# Mutating an antibody Fv against an anti-anti-sigma factor

The starting design was an antibody Fv modelled against an anti-anti-sigma regulatory factor from Micromonosporaceae.

Target: MPQTSDRQPSLVDIERGDDGTLVVVPHGTVGAEHAGPLRRILVQAFRRERPSLVILDLADVAAVDPINLGTLIAAGEIAADQRVPIYYDNPPPILAGQLAAAGIPHQHVRTTDS

Starting design: VH: EVQLVESGGGLVQPGGSLRLSCAASGFTFKYMEIHWVRQAPGKGLEWVGWISPRSGRTDYADSVKGRFTISADTSKNTAYLQMNSLRAEDTAVYYCARESLYFDYWGQGTLVTVSS VL: DIQMTQSPSSLSASVGDRVTITCRASQDINDNLAWYQQKPGKAPKLLIYSADTLQSGVPSRFSGSGSGTDFTLTISSLQPEDFATYYCQQGYKYPWTFGQGTKVEIK

Predicted structure:
């Protein structure tokens, strides 16, 4: 028998709640291979799904390149324009600083650390 | 349909203990921070504290620190408020509320009366 | 702690009136302010968040404005179902704090 199918780790996972919550979970060092999937998920959400809440779960993110950082920041701007609440959960310290410098309100950033 | 249902309120003597429950449904519980807010009879709203069900992280108002403990069981979609060393000024309706930037859904509340 | 002060504490108005309630924060909270409506025996209901954003399902006669320390809730044409107590709440930093409430009564 040929080797059984192996699942490669997902670059970006999604969870959808019955209440219209969308959770987007990018993994690892978020670079060129993430850019298409991440942007597609977020564009689809804001244009078609119209979620009641977006959670960007960044707990498994090691680093984010400039293109994907731009996508995360743009998600916040689009969410504000569409009056959709958005959270940036558990960004690593460097990413948290980048989000703050870009004007992401501290209320939209949630951390497990005090 | 998002629902939060509090239970466990009742009459308790000063110095006593009581545990409140907040049963949640209609949303992905582990991702939503759950807050407790109380309202003494005829008074305004007072924030008590919160929990992240996913991480277990909590924070409390100074008025309840050291006496109240918030916990969550994600397998039961339920948050808890353990109240110890109760005082007359803890008499209130206790609400749980979920956070979506602010409190978008609230339970119906459960009354706690601390009286001799 | 950030103190939230509402004005007036109560008011009486007629159906169709424009009602304005103010809320002042003891320090700059940017736009981190919510407004809630509470009817007797009921839980609070979110009306406005982020100072001026109307919650889904809330009638358009409600509006919010302000930033920094001074905020306003306006009901453009008061309806019979708007009898309630209204609370502002800051979400800028813990502990989250509420104004003392404004009771709106119909004449």
């Amino acid at each position: 028998m040929p080797q059984t199918s192996d699942r490669q780790p997902s670059l970006v996972d999604i969870e959808r709640g019955d209440d219209g919550t969308l959770v987007v979970v990018p993994h690892g060092t978020v670079g060129a291979e993430h850019a298409g999937p991440l942007r597609r998920i977020l564009v689809q959400a804001f244009r078609r799904e119209r979620p009641s809440l977006v959670i960007l779960d960044l707990a498994d993110v090691a680093a984010v390149d400039p293109i994907n950082l731009g996508t995360l920041i743009a998600a916040g701007e689009i969410a504000a324009d569409q009056r959709v609440p958005i959270y940036y959960d558990n960004p690593p310290p460097i990413l948290a600083g980048q989000l703050a410098a870009a004007g992401i309100p501290h209320q939209h950033v949630r951390t497990t650390d005090s | 349909e998002v629902q939060l249902v509090e239970s466990g309120g009742g009459l308790v003597q000063p110095g006593g203990s009581l545990r409140l429950s907040c049963a949640a449904s209609g949303f992905t519980f582990k991702y939503m921070e759950i807050h407790w807010v109380r309202q003494a009879p005829g008074k305004g709203l007072e924030w008590v504290g919160w929990i992240s069900p996913r991480s277990g992280r909590t924070d409390y108002a100074d008025s309840v620190k050291g006496r109240f403990t918030i916990s969550a069981d994600t397998s039961k979609n339920t948050a808890y408020l353990q109240m110890n060393s109760l005082r007359a000024e803890d008499t209130a309706v206790y609400y749980c509320a979920r956070e979506s930037l602010y409190f978008d859904y609230w339970g119906q509340g459960t009354l706690v009366t601390v009286s001799s | 702690d950030i103190q939230m002060t509402q004005s007036p504490s109560s008011l009486s108005a007629s159906v169709g009136d424009r009602v304005t309630i103010t809320c002042r924060a003891s320090q700059d909270i940017n736009d981190n302010l919510a407004w809630y409506q509470q009817k007797p025996g009921k839980a609070p209901k979110l009306l406005i968040y982020s100072a001026d954003t109307l919650q889904s399902g809330v009638p358009s006669r409600f509006s919010g404005s302000g930033s920094g320390t001074d905020f306003t809730l306006t009901i453009s044409s008061l309806q019979p179902e708007d009898f309630a107590t209204y609370y502002c709440q800051q979400g800028y930093k813990y502990p989250w704090t509420f104004g003392q409430g404004t009771k709106v009564e119909i004449k």

All structures and binding changes here were predicted by computation, and none was checked by measurement. Numbering runs sequentially along each chain.

VH supplied most of the interface. Its Tyr31 lay on the target's strand residues Val23 and Ile55, and its Leu101 against target Pro85, Tyr87 and His108. VH Arg54 formed salt bridges with target Asp57 and Asp89, as did VH Arg98 with target Asp19. VL reached target Arg83 and His106. Each round began from the baseline, the best design up to that point.

## Round 1

Here VH Arg54 to His and VH Ser100 to Glu were predicted to lower binding sharply. No reliable pose emerged. Histidine is shorter and mostly neutral, so probably could not replace the CDR-H2 arginine's salt bridges. Glutamate also put a charge near the target's hydrophobic Leu53 and Pro85. Neither mutation was kept.

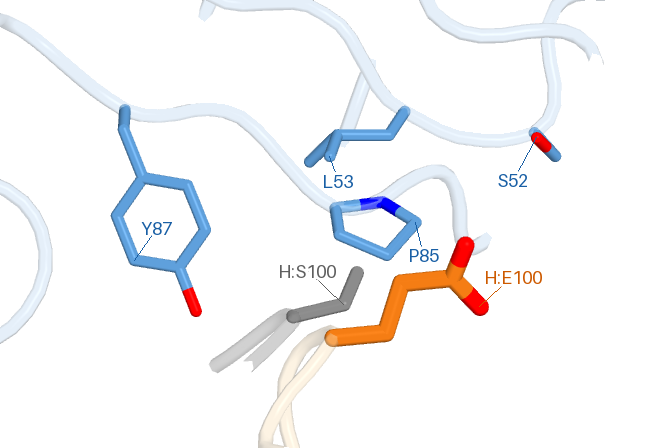
VH Ser100 to Glu near target Leu53, Pro85 and Tyr87, with the old side chain gray, the new one orange and target residues blue. Dashes in these pictures mark polar contacts in a single prediction; some don't hold up in repeat predictions, and the text doesn't count them.

## Round 2

The variant with VH Tyr31 to Leu, Ser55 to His and Leu101 to Ile had far lower predicted affinity than the baseline. It could not be placed with confidence. Leucine lacks the hydroxyl for Tyr31's hydrogen bond to target Glu15, while the other mutations reshaped side chains resting on target Thr112 and Tyr87. All were discarded.

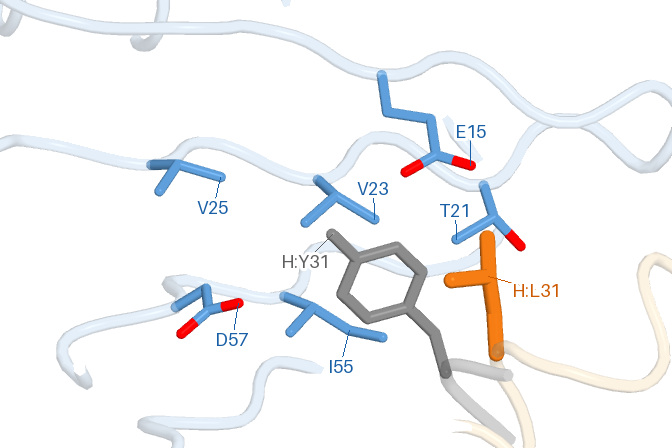
VH Tyr31 to Leu beside target Glu15, Val23 and Ile55.

## Round 3

With VH Arg54 to Ile and Leu101 to Phe, the complex was expected to form much less readily. Its geometry was uncertain. Isoleucine offers no charge to the target's aspartates, and phenylalanine may have been too bulky between target Pro85, Tyr87 and His108. The baseline stood.

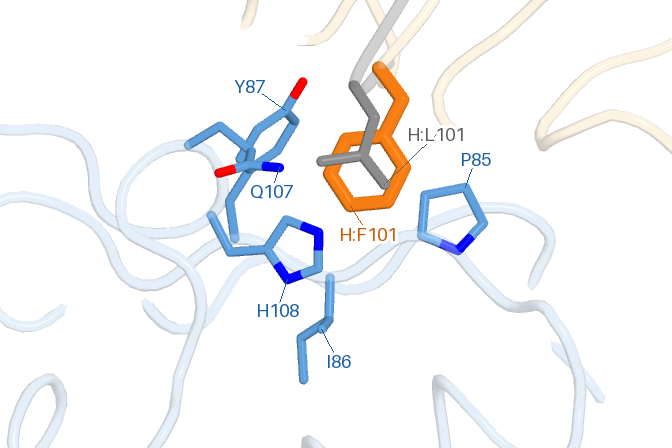
VH Leu101 to Phe among target Pro85, Tyr87 and His108.

## Round 4

For VH Ser55 to Asn, VL Asn32 to Ile and VL Tyr92 to Gly, the computed result was much weaker binding. No dependable pose was found. Glycine removed the ring that had rested on target His106, one plausible cost, though the mutations near target Thr112 and Gln107 could also have contributed. The set was dropped.

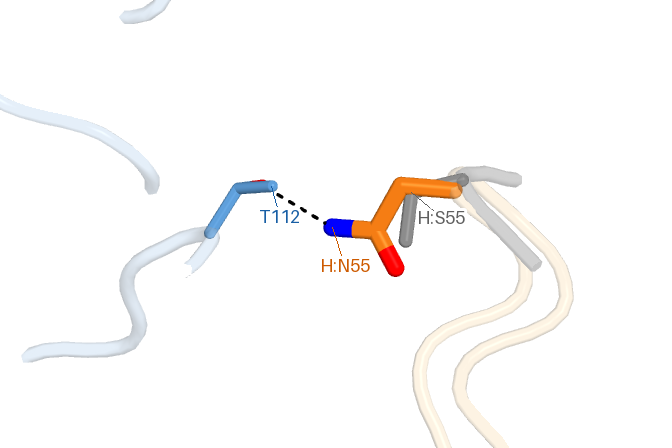
VH Ser55 to Asn next to target Thr112.

## Round 5

With VH Tyr31 to Asp, VH Glu99 to Ser and VL Asn32 to His, the modelled binder held the target far less firmly. Its placement was unresolved. Aspartate likely suited the site poorly, replacing a ring on hydrophobic residues with a negative charge near target Glu15 and Asp57. Nothing was carried forward.

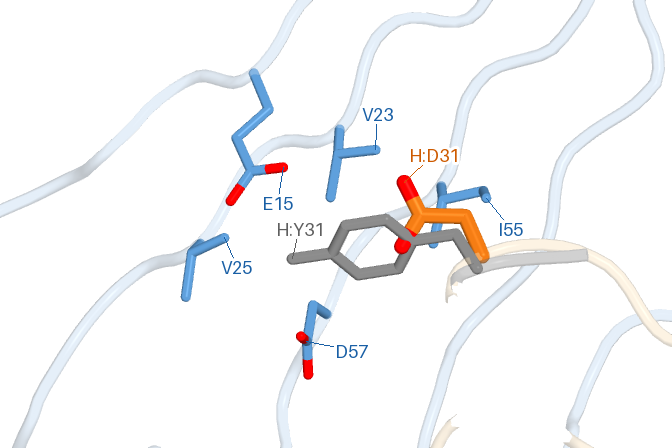
VH Tyr31 to Asp, overlaid on the earlier pose, near target Glu15, Val23, Ile55 and Asp57.

## Round 6

Here VH Leu101 to Pro and VL Tyr92 to Val greatly lowered predicted binding. There was no trustworthy pose. Both original residues had made backbone hydrogen bonds, to target Tyr87 and His106 respectively. Proline lacks an amide hydrogen and constrains the backbone, so it may have distorted CDR-H3. Both mutations were set aside.

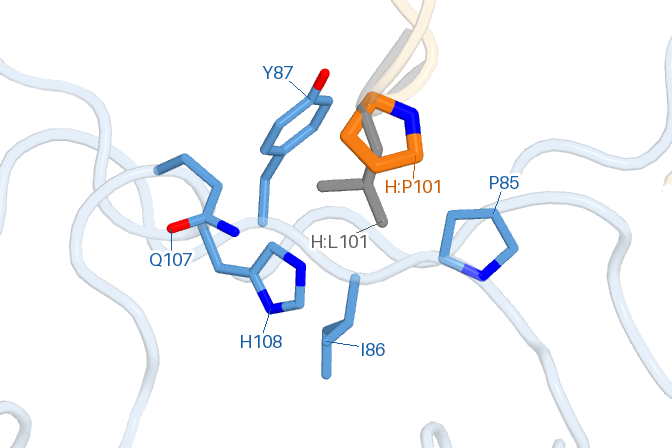
VH Leu101 to Pro beside target Pro85, Tyr87 and His108.

## Round 7

The variant with VH Glu99 to Leu, VH Asp104 to Ser and VL Gly91 to Lys had much lower computed affinity. It did not dock convincingly. Of the original residues, only Glu99 had a firm contact, a hydrogen bond to target Tyr87. The others may have supported loop shape, but the contacts left the cause open. The baseline remained.

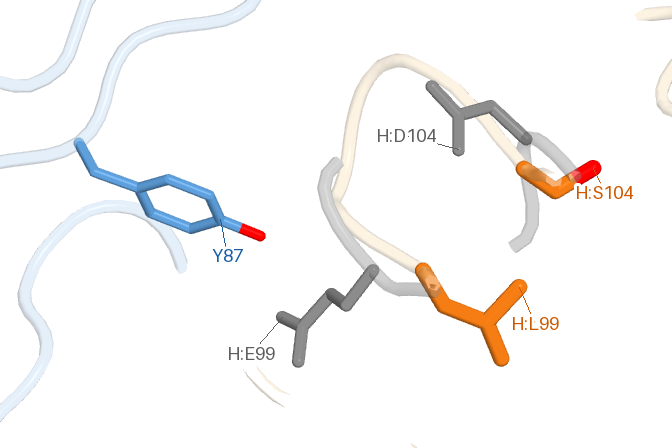
VH Glu99 to Leu and Asp104 to Ser, overlaid on the earlier pose, with target Tyr87.

## Round 8

With VL Tyr49 to Arg, the complex was predicted to form more readily. This framework position kept its hydrogen bond to the backbone of target Arg83 and gained packing against target Pro85. Arginine's long, flexible stem probably let it lie along the proline while still reaching the backbone. This became the baseline.

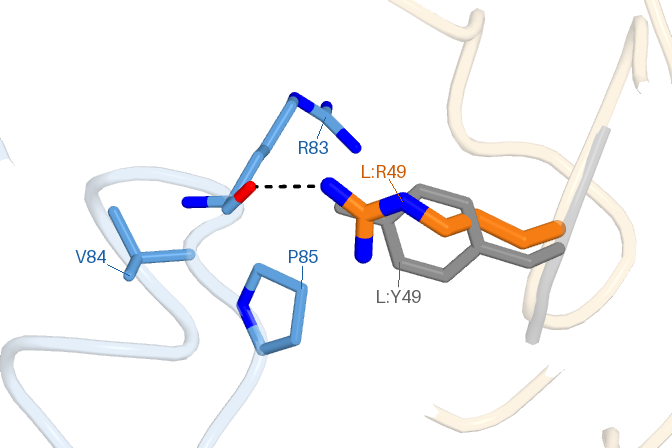
VL Tyr49 to Arg beside target Arg83, Val84 and Pro85.

## Round 9

For VH Phe27 to Ile, Tyr31 to Pro and Ser52 to Thr, the calculation gave far weaker binding. The pose was unreliable. CDR-H1 lost both Phe27, which had leaned on target Asp19, and Tyr31, which in this baseline hydrogen-bonded to target Asp57. Proline may also have bent the loop. The mutations were discarded.

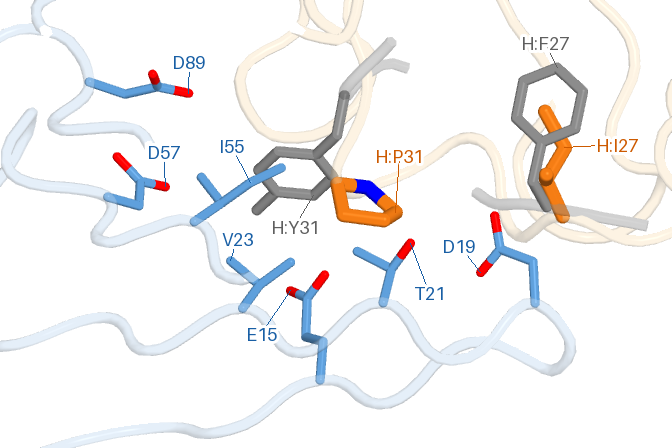
VH Tyr31 to Pro and Phe27 to Ile near target Asp19, Val23, Ile55 and Asp57.

## Round 10

With VH Tyr31 to Leu alone, the binder was predicted to hold the target less firmly. Leucine retained the packing on target Ile55 and the backbone hydrogen bond to target Arg110, but lost contact with target Val23 and the hydrogen bond to Asp57. A smaller hydrophobic side chain apparently covered too little of this patch. Tyrosine stayed.

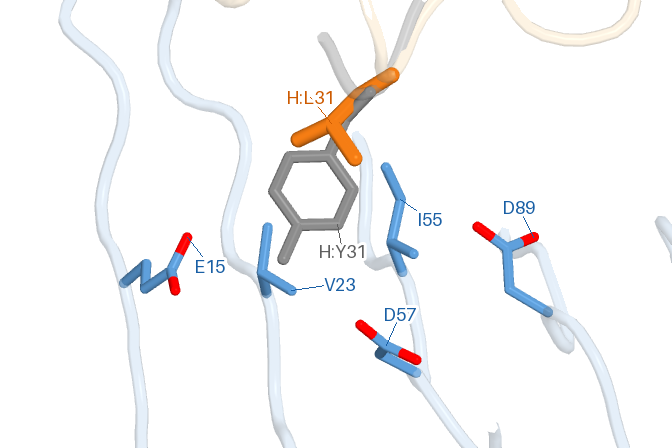
VH Tyr31 to Leu with target Val23, Ile55 and Asp57.

## Round 11

Here VH Thr28 to Leu, VH Ser100 to Ala and VL Asn32 to Trp raised predicted binding. Leu28 settled against target Gly17 and Ala100 against target Leu53, where their polar predecessors had only grazed the surface. Trp32 preserved a hydrogen bond and packing with target Gln107 while spreading onto Pro105 and His108. Added nonpolar contact probably helped, though no single mutation could be credited. All entered the baseline.

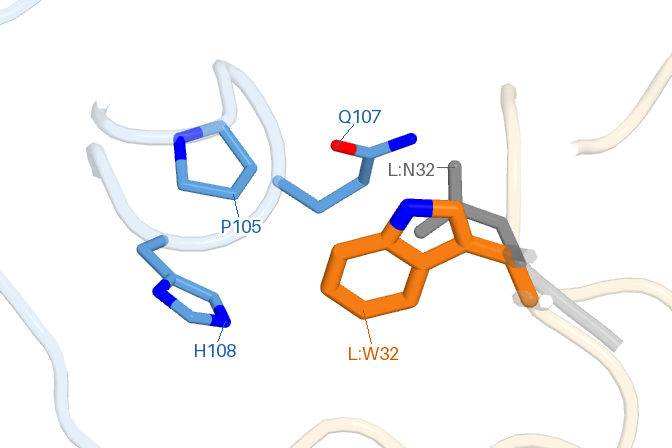
VL Asn32 to Trp against target Pro105, Gln107 and His108.

## Round 12

The variant with VH Ser55 to Gly and Tyr102 to Phe had higher predicted affinity than the baseline. Glycine gave up most of serine's packing on target Thr112, but nearby VH Arg57 gained a backbone-to-backbone hydrogen bond with that threonine and packed against target Asp113. VH Leu28 also reached target Arg16, while VH Leu101 lost target His108 and VL Trp32 lost target Pro105.

Glycine may have let CDR-H2 settle closer. Position 102 had no steady contact before or after, but an indirect effect remained possible. Both mutations were kept.

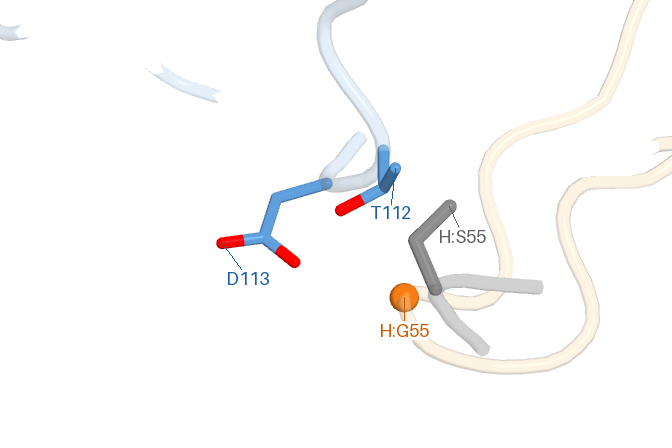
VH Ser55 to Gly near target Thr112 and Asp113.

## Round 13

With VH Phe27 to Asp, Tyr31 to Asp and Arg54 to Lys, the complex was expected to form far less readily. No credible pose resulted. The new aspartates would face target Asp19, Glu15 and Asp57, probably causing repulsion. Lysine kept the positive charge but lacked arginine's broad hydrogen-bonding head. None was retained.

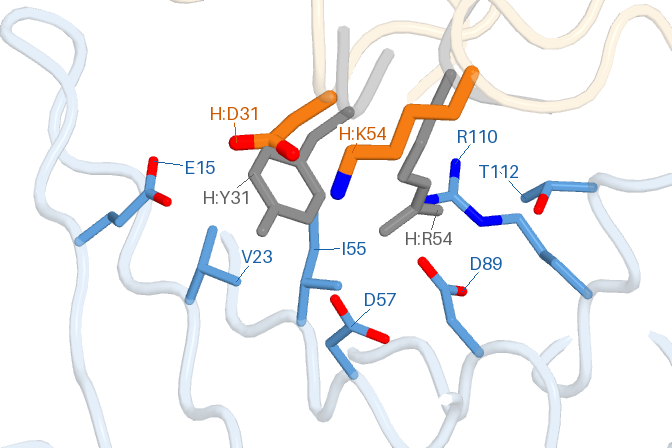
VH Tyr31 to Asp and Arg54 to Lys, overlaid on the earlier pose, near target Glu15, Asp57 and Asp89.

## Round 14

For VH Glu99 to Lys, computed binding was essentially unaltered. The hydrogen bond to target Tyr87 disappeared, but VH Glu33 gained a salt bridge with target Arg110 and VH Leu101 regained target His108. These changes may have offset one another, suggesting that Glu99's bond was not essential. The baseline kept glutamate.

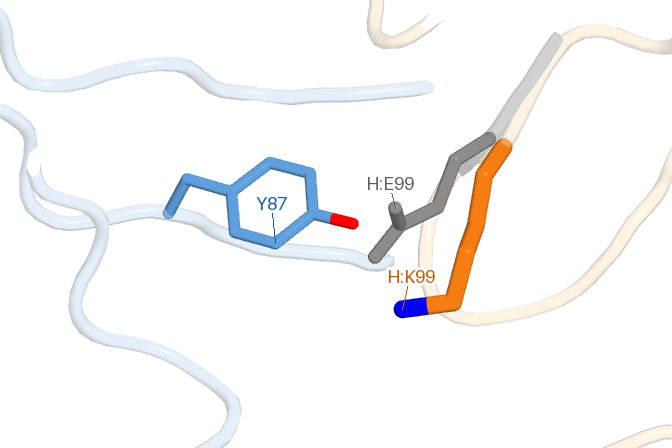
VH Glu99 to Lys next to target Tyr87.

## Round 15

With VH Arg54 to Trp, the modelled binder held the target less firmly. Tryptophan lay across target Asp89, Asn90 and Arg110 through Thr112, and removed a like-charge pairing with Arg110. However, the salt bridges to target Asp57 and Asp89 vanished, and VH Leu28 lost target Glu15 and Arg16. Even with a new salt bridge from VH Lys30 to target Glu15, broad packing seemed a poor substitute for charge pairing. Arginine stayed.

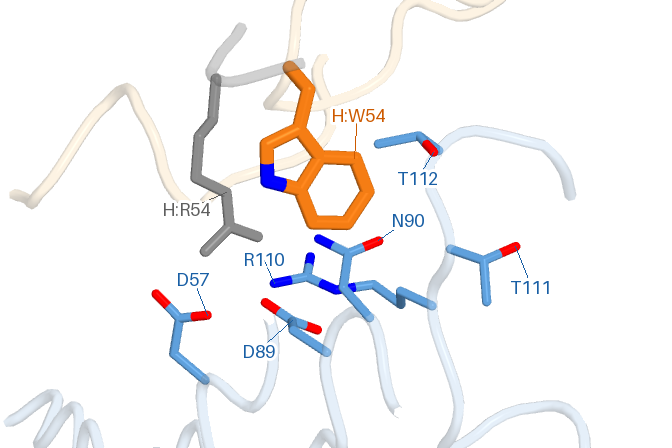
VH Arg54 to Trp among target Asp57, Asp89, Arg110 and Thr112.

## Round 16

Here VH Tyr31 to Ser and Arg98 to Ser were predicted to lower binding steeply. The binder's position was left uncertain. Small serines could probably neither cover target Val23 and Ile55 nor replace the salt bridge to target Asp19. The pair was dropped.

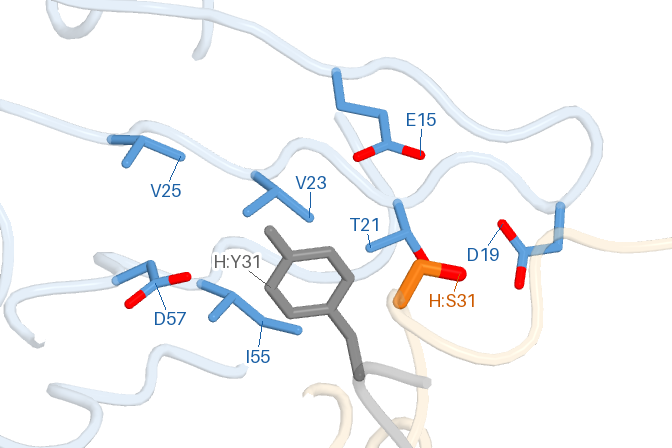
VH Tyr31 to Ser near target Glu15, Val23, Ile55 and Asp57.

## Round 17

The variant with VH Tyr31 to Trp, VH Arg54 to Tyr and VL Tyr92 to Asn had far lower predicted affinity. Trp31 kept most of tyrosine's contacts, and Asn92 hydrogen-bonded to target Gln107. Tyr54, however, replaced the salt bridges with just a hydrogen bond to target Asp57. VH Arg57 also lost its backbone bond with target Thr112, and VH Glu99 its bond to target Tyr87. The missing charge likely contributed, as in round 15. The baseline was unchanged.

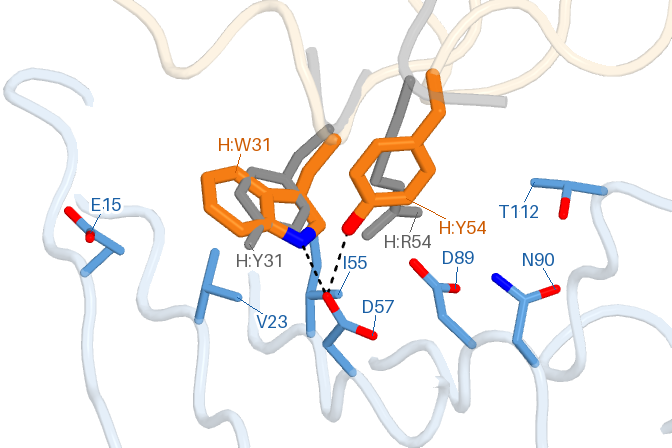
VH Tyr31 to Trp and Arg54 to Tyr near target Val23, Ile55, Asp57 and Asp89.

## The final design

The best design came from round 12. It carried VH Leu28, Gly55, Ala100 and Phe102 with VL Trp32 and Arg49. Its interface was modelled with confidence, and its predicted binding was far better than the start's.

Final design: VH: EVQLVESGGGLVQPGGSLRLSCAASGFLFKYMEIHWVRQAPGKGLEWVGWISPRGGRTDYADSVKGRFTISADTSKNTAYLQMNSLRAEDTAVYYCAREALFFDYWGQGTLVTVSS VL: DIQMTQSPSSLSASVGDRVTITCRASQDINDWLAWYQQKPGKAPKLLIRSADTLQSGVPSRFSGSGSGTDFTLTISSLQPEDFATYYCQQGYKYPWTFGQGTKVEIK

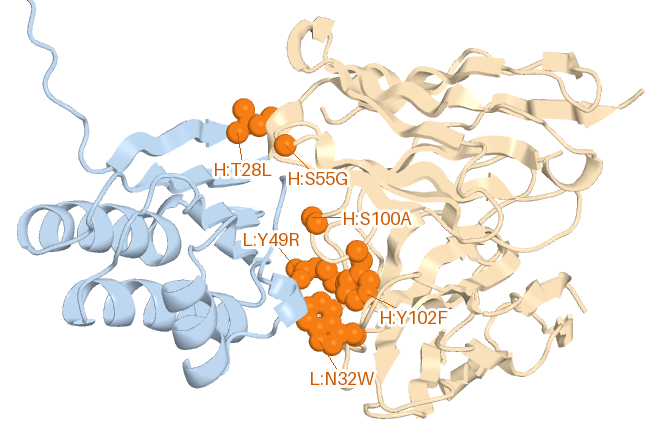
The final complex, with the target pale blue, the binder pale orange and side chains that differ from the start as orange spheres.

## What this target wants

The predictions favored tyrosine at VH 31, spanning target Val23, Ile55 and the neighboring acids, and arginine at VH 54, pairing with target Asp57 and Asp89. Single mutations supported both. VH Arg98 at target Asp19, VH Arg57 along target Thr111 to Ser114, and VH Leu101 on target Pro85 and Tyr87 also carried the interface, though none was tested alone.

Around that core, the models preferred VL Arg49 against target Arg83 and Pro85. In combinations, they favored nonpolar VH Leu28 and Ala100, a flexible VH Gly55, and a broad VL Trp32 over target Gln107 and His108.

The predictions argued against shrinking VH Tyr31 or replacing VH Arg54. Less certainly, since these mutations came in groups, they disfavored aspartates in CDR-H1 facing the target's acids and prolines at VH 31 or 101.